# Fitting a minibinder to a Peniophora peroxiredoxin

A cysteine at the start of a helix is the landmark of this site, and in peroxiredoxins it is the residue that attacks peroxide. The target is a thioredoxin-dependent peroxiredoxin from an unclassified Peniophora, possibly just one domain of it.

Target sequence: MPHPLLNKPAPTITCPNADGEDFTFTPGASGKPAVVFFVPSVGTYGCSREMCGFRDQLVDGSAFSDKAVDLIGLGPNPVKDIKTWVTDNNINYTVLSDEKGEARKAFQCGKGLMGLSEGRISFVIDNKGIVRDVMDSVINYNGHVKFALKTIEKLNGESKPVAEATPTTTAPPAEPTPSS

Starting 66-residue minibinder: PSAEAIEDMLGYLYDFFEQQAAEIKKMDPRRRRRRRRRLRRALRRFLRRHPELRPYESRFIRKYLN

Backbone model:
Amino acid sequence: MPHPLLNKPAPTITCPNADGEDFTFTPGASGKPAVVFFVPSVGTYGCSREMCGFRDQLVDGSAFSDKAVDLIGLGPNPVKDIKTWVTDNNINYTVLSDEKGEARKAFQCGKGLMGLSEGRISFVIDNKGIVRDVMDSVINYNGHVKFALKTIEKLNGESKPVAEATPTTTAPPAEPTPSS
Amino acid sequence: PSAEAIEDMLGYLYDFFEQQAAEIKKMDPRRRRRRRRRLRRALRRFLRRHPELRPYESRFIRKYLN
Repeated sequence: MPHPLLNKPAPTITCPNADGEDFTFTPGASGKPAVVFFVPSVGTYGCSREMCGFRDQLVDGSAFSDKAVDLIGLGPNPVKDIKTWVTDNNINYTVLSDEKGEARKAFQCGKGLMGLSEGRISFVIDNKGIVRDVMDSVINYNGHVKFALKTIEKLNGESKPVAEATPTTTAPPAEPTPSS
Repeated sequence: PSAEAIEDMLGYLYDFFEQQAAEIKKMDPRRRRRRRRRLRRALRRFLRRHPELRPYESRFIRKYLN
């Protein structure tokens, strides 16, 4: 079954950032696509591989740069745990504390496969704030970065005036006259 | 399934059980036994869906559930 938010506006998020300050994020408001990803618990093995993978892909001048994409990570951990972890790992994007679960509820995030932990879900949201794709997989933690990159690349191809049969064909204004 | 997929699943299980172990340390012995029974059932249900991980079952039981 598709995720309930697929092809619908993404909710606005208000959660504390790593410095304990309320951070409000409205996907699409910047005019850039957004990747919003939820991890079961910041600082665990799988979550660390995923989050460091996102860090490593956020490269200046790439399609996945700060100037090209808004990247927001969320975990259920208290602010102090998130601050410690992001500092220790030189995380170069915003990670928010969803300790109260309000962002997970708004994004209708499911639980983990065991039903006893939070889920791992990534949302790719276009520059108009519409959820364009969702990956929900607690197991495939390495796949979320690949998923985000691939989907952003697809959206970027849609934004460009690239058409197979471009209407700017300067196809002769009429079929060529039979003159040489 | 690929070796990468198996590694991902093992990483998930280790993360999950480490979190559960931390919670269990805060419980009295009766609650610990009840939680471990629930976890054992959850692990078996998970392994029915992921039979490639069955060789690892005893490792998780021994480390986290005994």

The structures and every shift in binding described here come from computation, with no measurement to confirm them. Each step makes replacements in the binder and is compared with the current lead, the best design up to that point. Initially that is the starting design, which cannot be placed reliably on the target.

## Step 1: Q19→A and L53→V

Q19→A in helix 1 and L53→V in helix 3 are predicted to be tolerated, ranking about level with the start. Both shorten a side chain, and the binder's placement stays uncertain, so there are no dependable contacts to compare. Neither is kept.

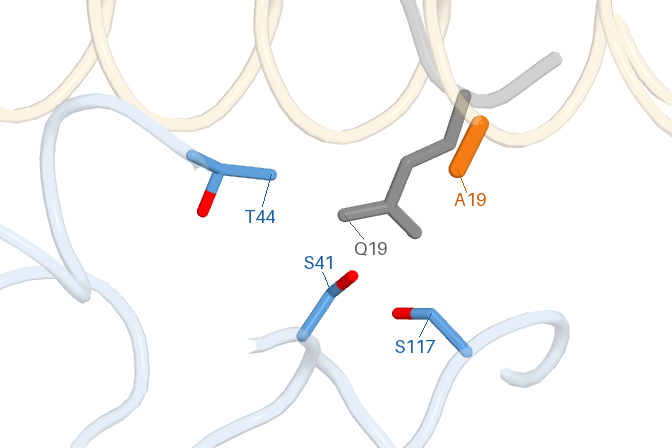
Q19→A near target S41, T44 and S117, with the old side chain in gray, the new one in orange and target residues in blue. Dashes in these pictures mark polar contacts in a single prediction; the text counts only contacts that most of the models share.

## Step 2: A42→W

Making A42→W in helix 2 is expected to hurt. A methyl group becomes a bulky indole, but with neither version reliably docked, contacts cannot explain the drop. A42 stays.

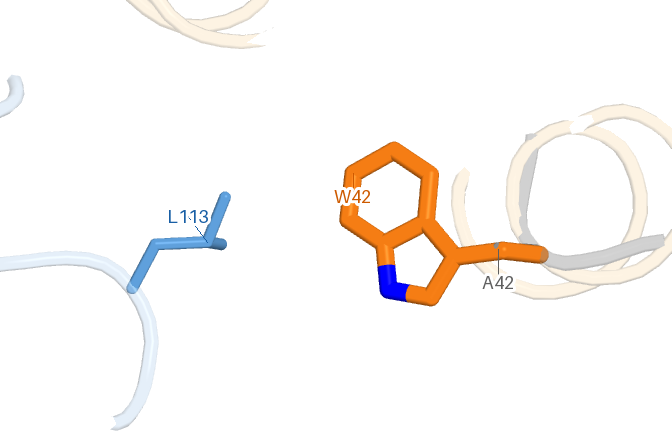
A42→W near target L113, with the old binder laid onto the new pose.

## Step 3: Y12→W and Q20→E

With Y12→W and Q20→E, both in helix 1, the design ranks lower. One trades a phenol for a larger ring and the other adds negative charge. The binding mode remains unresolved and the effects cannot be separated. The start is still the current lead.

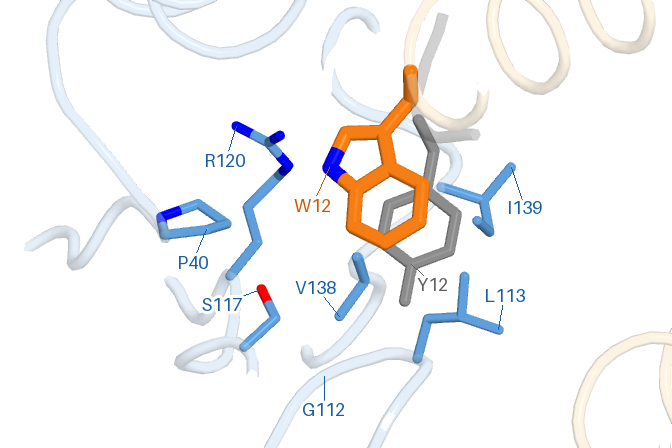
Y12→W with target residues including L113, S117, V138 and I139.

## Step 4: D8→L and F16→V

The helix 1 pair D8→L and F16→V is predicted to strengthen binding. The binder now settles into a defined position, with L8 against target Y141 and V16 against target L113 and S117.

Leucine plausibly suits an aromatic neighbor better than aspartate, which is costly to strip of water, and valine may fit where phenylalanine was too large. Neither replacement can take the credit alone. Both enter the current lead.

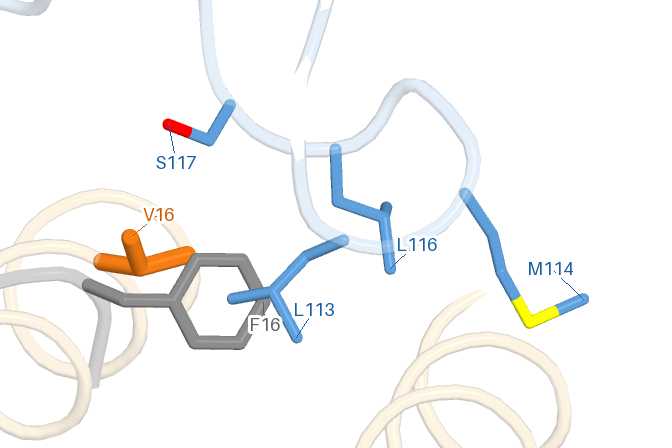
F16→V beside target L113, M114, L116 and S117.

## Step 5: F46→I

F46→I in helix 2 is predicted to be damaging. In the current lead, F46 rests against target L113 and I139, and with isoleucine the complex becomes uncertain. Both side chains are hydrophobic, so the ring's reach or flat shape probably matters. F46 is retained.

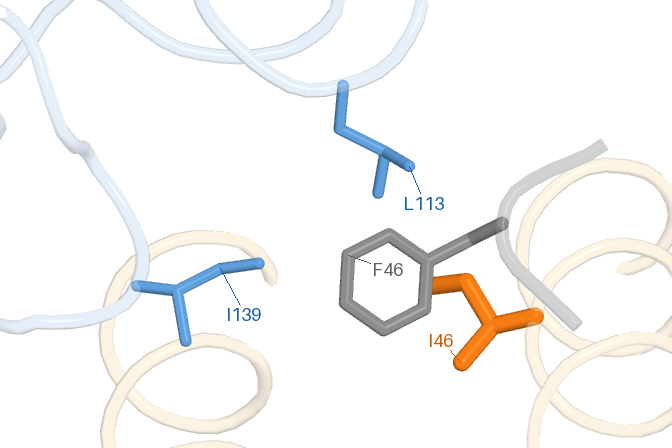
F46→I beside target L113 and I139.

## Step 6: Y12→R and R38→Y

Combining Y12→R in helix 1 with R38→Y in helix 2 ranks far lower. Binder Y12 hydrogen-bonds to target S117 and lies against S117, V138 and I139. Binder R38 hydrogen-bonds to the backbone of target M114 and leans on L116.

The variant has no dependable placement. Arginine may bring an unwelcome charge to a largely nonpolar patch, while tyrosine may be unable to reproduce the backbone bond. Either could be responsible, and both are dropped.

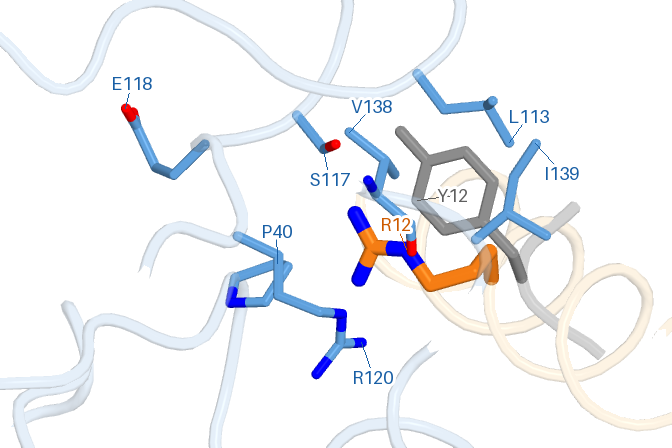
Y12→R among target residues including L113, S117, R120, V138 and I139.

## Step 7: E4→V and L13→M

E4→V and L13→M, both in helix 1, are predicted to weaken binding sharply. In the current lead, E4 hydrogen-bonds to target N142 and L13 touches target L113. Valine has no side-chain group to make that bond, and methionine changes the shape of the nonpolar contact. The docking becomes unreliable, and the pair is discarded.

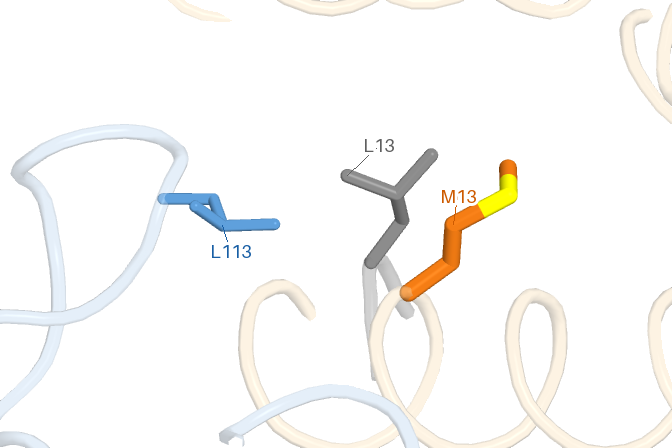
L13→M, made alongside E4→V, beside target L113.

## Step 8: L13→M

On its own, L13→M also ranks lower, though less severely. The contact with target L113 again gives way to an uncertain complex. Branched leucine may brace this region better than flexible methionine. The steeper fall in step 7 suggests that E4→V added a cost there. L13 stays.

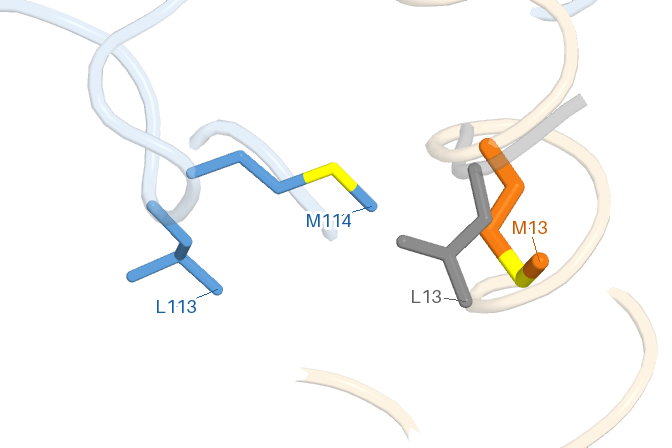
L13→M near target L113 and M114.

## Step 9: R38→W

R38→W in helix 2 is expected to hurt. Tryptophan lies against target M114 and L116 but gives up arginine's hydrogen bond to the M114 backbone.

Helix 1 contacts change too. Binder Y12 gains a hydrogen bond to the target L113 backbone, D15 a salt bridge to target R120, and Q19 a contact with target S41. Meanwhile binder L13 and V16 leave target L113, and V16 also leaves target S117. The lost bond and packing seem to outweigh the gains, and R38 remains.

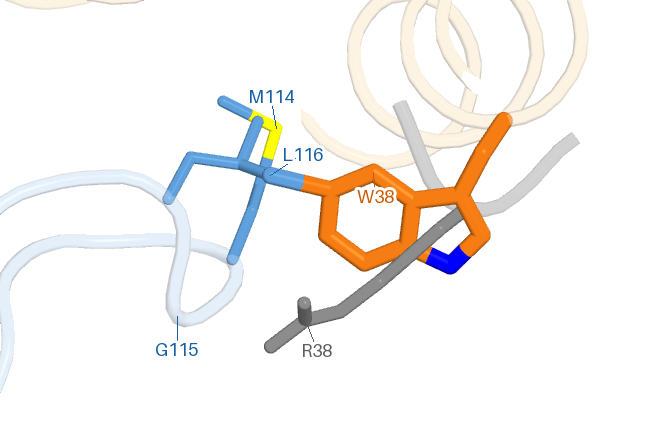
R38→W against target M114, G115 and L116.

## Step 10: L8→F

Binding is predicted to weaken with L8→F in helix 1. Leucine sits against target Y141, whereas the phenylalanine variant cannot be positioned with confidence. Pairing two aromatic rings can look attractive, but this spot may lack room for a rigid ring. L8 is kept.

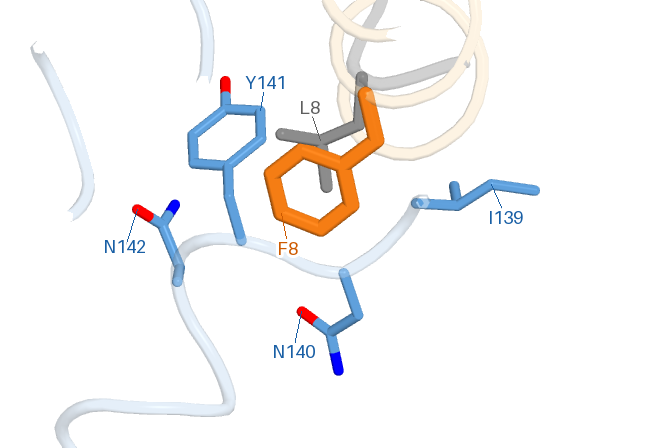
L8→F beside target I139, N140, Y141 and N142.

## Step 11: A22→P

A22→P in helix 1 ranks far higher. Neither alanine nor proline makes a lasting contact with the target, so the effect is presumably indirect. Binder E7 gains a backbone hydrogen bond with target Y141, and L8 extends its contacts to target N140 and N142. Binder L13 loses touch with target L113, and V16 with target S117.

Proline lacks a backbone NH and tends to bend or end a helix, which could seat the preceding turns better. The contacts alone do not establish that. P22 joins the current lead.

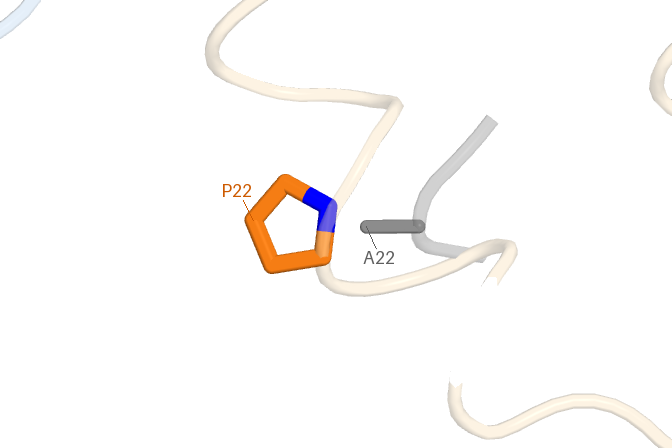
A22→P, with no target residue close enough to be drawn.

## Step 12: E18→Q

E18→Q in helix 1 is predicted to be tolerated, with essentially no change in rank. Like glutamate, glutamine rests on target T44 and hydrogen-bonds to the backbone of target Y45. Length and hydrogen bonding therefore appear to matter more than charge. The current lead keeps E18.

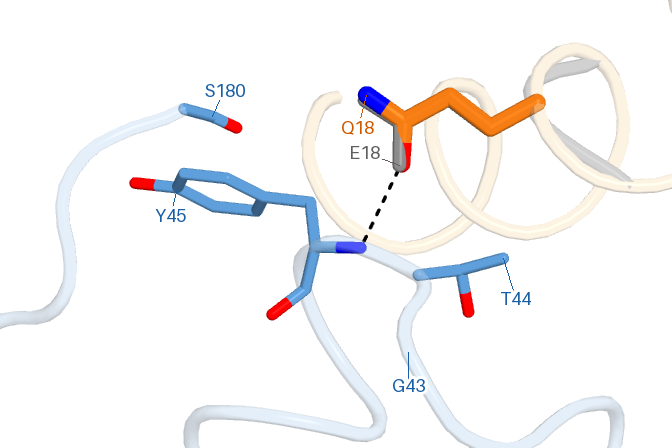
E18→Q near target G43, T44 and Y45.

## Step 13: E7→F

Introducing E7→F in helix 1 is predicted to be highly damaging. E7 has a backbone hydrogen bond with target Y141, and the variant loses any well-defined placement. That bond alone hardly explains so large a drop, although a bulky ring might crowd the neighboring target surface. E7 stays.

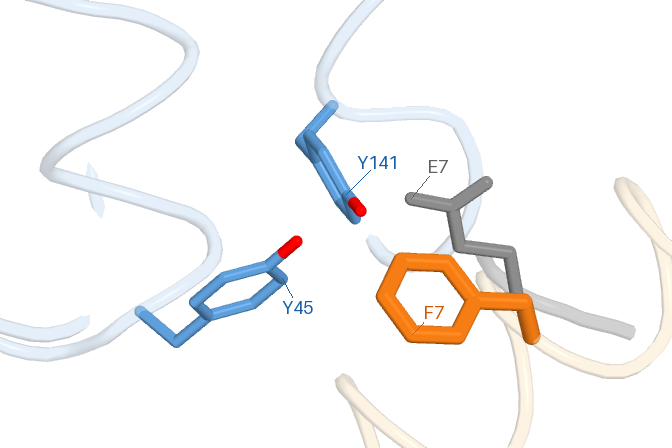
E7→F near target Y45 and Y141.

## Step 14: M9→K and L47→V

Together, M9→K in helix 1 and L47→V in helix 2 are predicted to be advantageous. Lysine keeps methionine's contact with target I139, plausibly using its hydrocarbon stem while the charged tip stays in water. Binder position 47 has no persistent target contact before or after, and the E7 backbone bond with target Y141 disappears.

These contacts do not account for the gain or show which replacement supplies it. Both are carried forward.

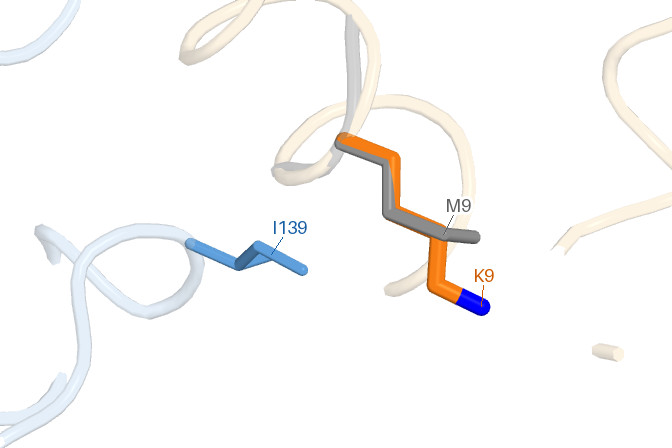
M9→K beside target I139.

## Step 15: Y14→D and E18→V

The design carrying Y14→D and E18→V, both in helix 1, ranks far lower. Binder Y14 lies against target Y45, a contact aspartate does not maintain. V18 only grazes target T44 and lacks glutamate's hydrogen bond to the Y45 backbone.

Binder D15 also loses its contact with target G46 and its hydrogen bond to the backbone of target C47, while Q19 gains a bond to the target P40 backbone. Shortening both side chains probably loosens the hold around the cysteine, though their shares are unknown. Neither replacement is kept.

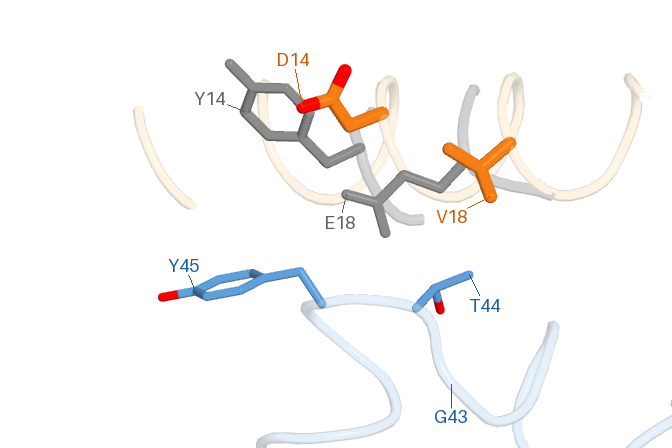
Y14→D and E18→V near target G43, T44 and Y45.

## The resulting design

The best design is the one from step 14, carrying D8→L, M9→K, F16→V, A22→P and L47→V. It ranks far higher than the start and has a confidently predicted interface.

Final sequence: PSAEAIELKLGYLYDVFEQQAPEIKKMDPRRRRRRRRRLRRALRRFVRRHPELRPYESRFIRKYLN

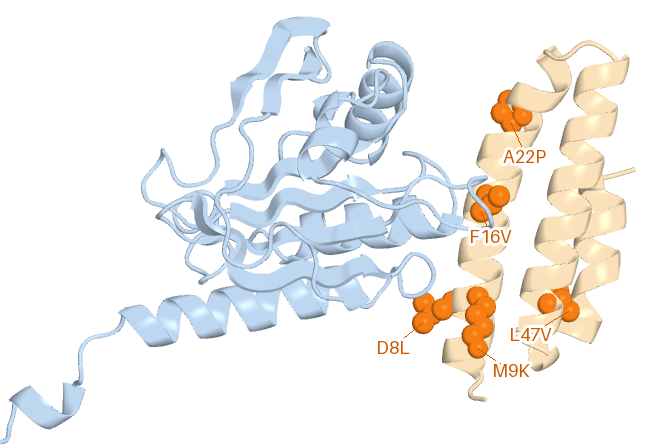
The whole final complex, with the target in pale blue, the binder in pale orange and side chains that differ from the start as orange spheres.

## What this target wants from a binder

Near the cysteine, the predictions favor polar side chains that reach the target backbone. Binder D15 hydrogen-bonds to target T44 and the backbones of Y45, G46 and C47, and forms a salt bridge with R120, although it was never replaced to test its importance. Beside it, the favored arrangement has an aromatic at binder position 14 against target Y45, and glutamate or glutamine at 18.

The target loop from L113 to S117 takes mostly nonpolar contacts, from binder Y12, V16, L39, A42 and F46, with R45 also lying against target M114. Binder Y12 adds a hydrogen bond to target S117, while Q20 and R38 bond to the loop's backbone. Along target V138 to N142, the modelled interface rests on binder L8, K9, Y12 and F46. Away from direct contact, the predictions strongly favor proline at binder position 22.

In the binder, they disfavor phenylalanine at 7 or 8, methionine at 13, tryptophan at 38 and isoleucine at 46, as well as shortening 14 and 18 together. Extra hydrophobic bulk is not rewarded for its own sake here, and the favored designs combine well-fitted nonpolar side chains with hydrogen bonds to the target backbone.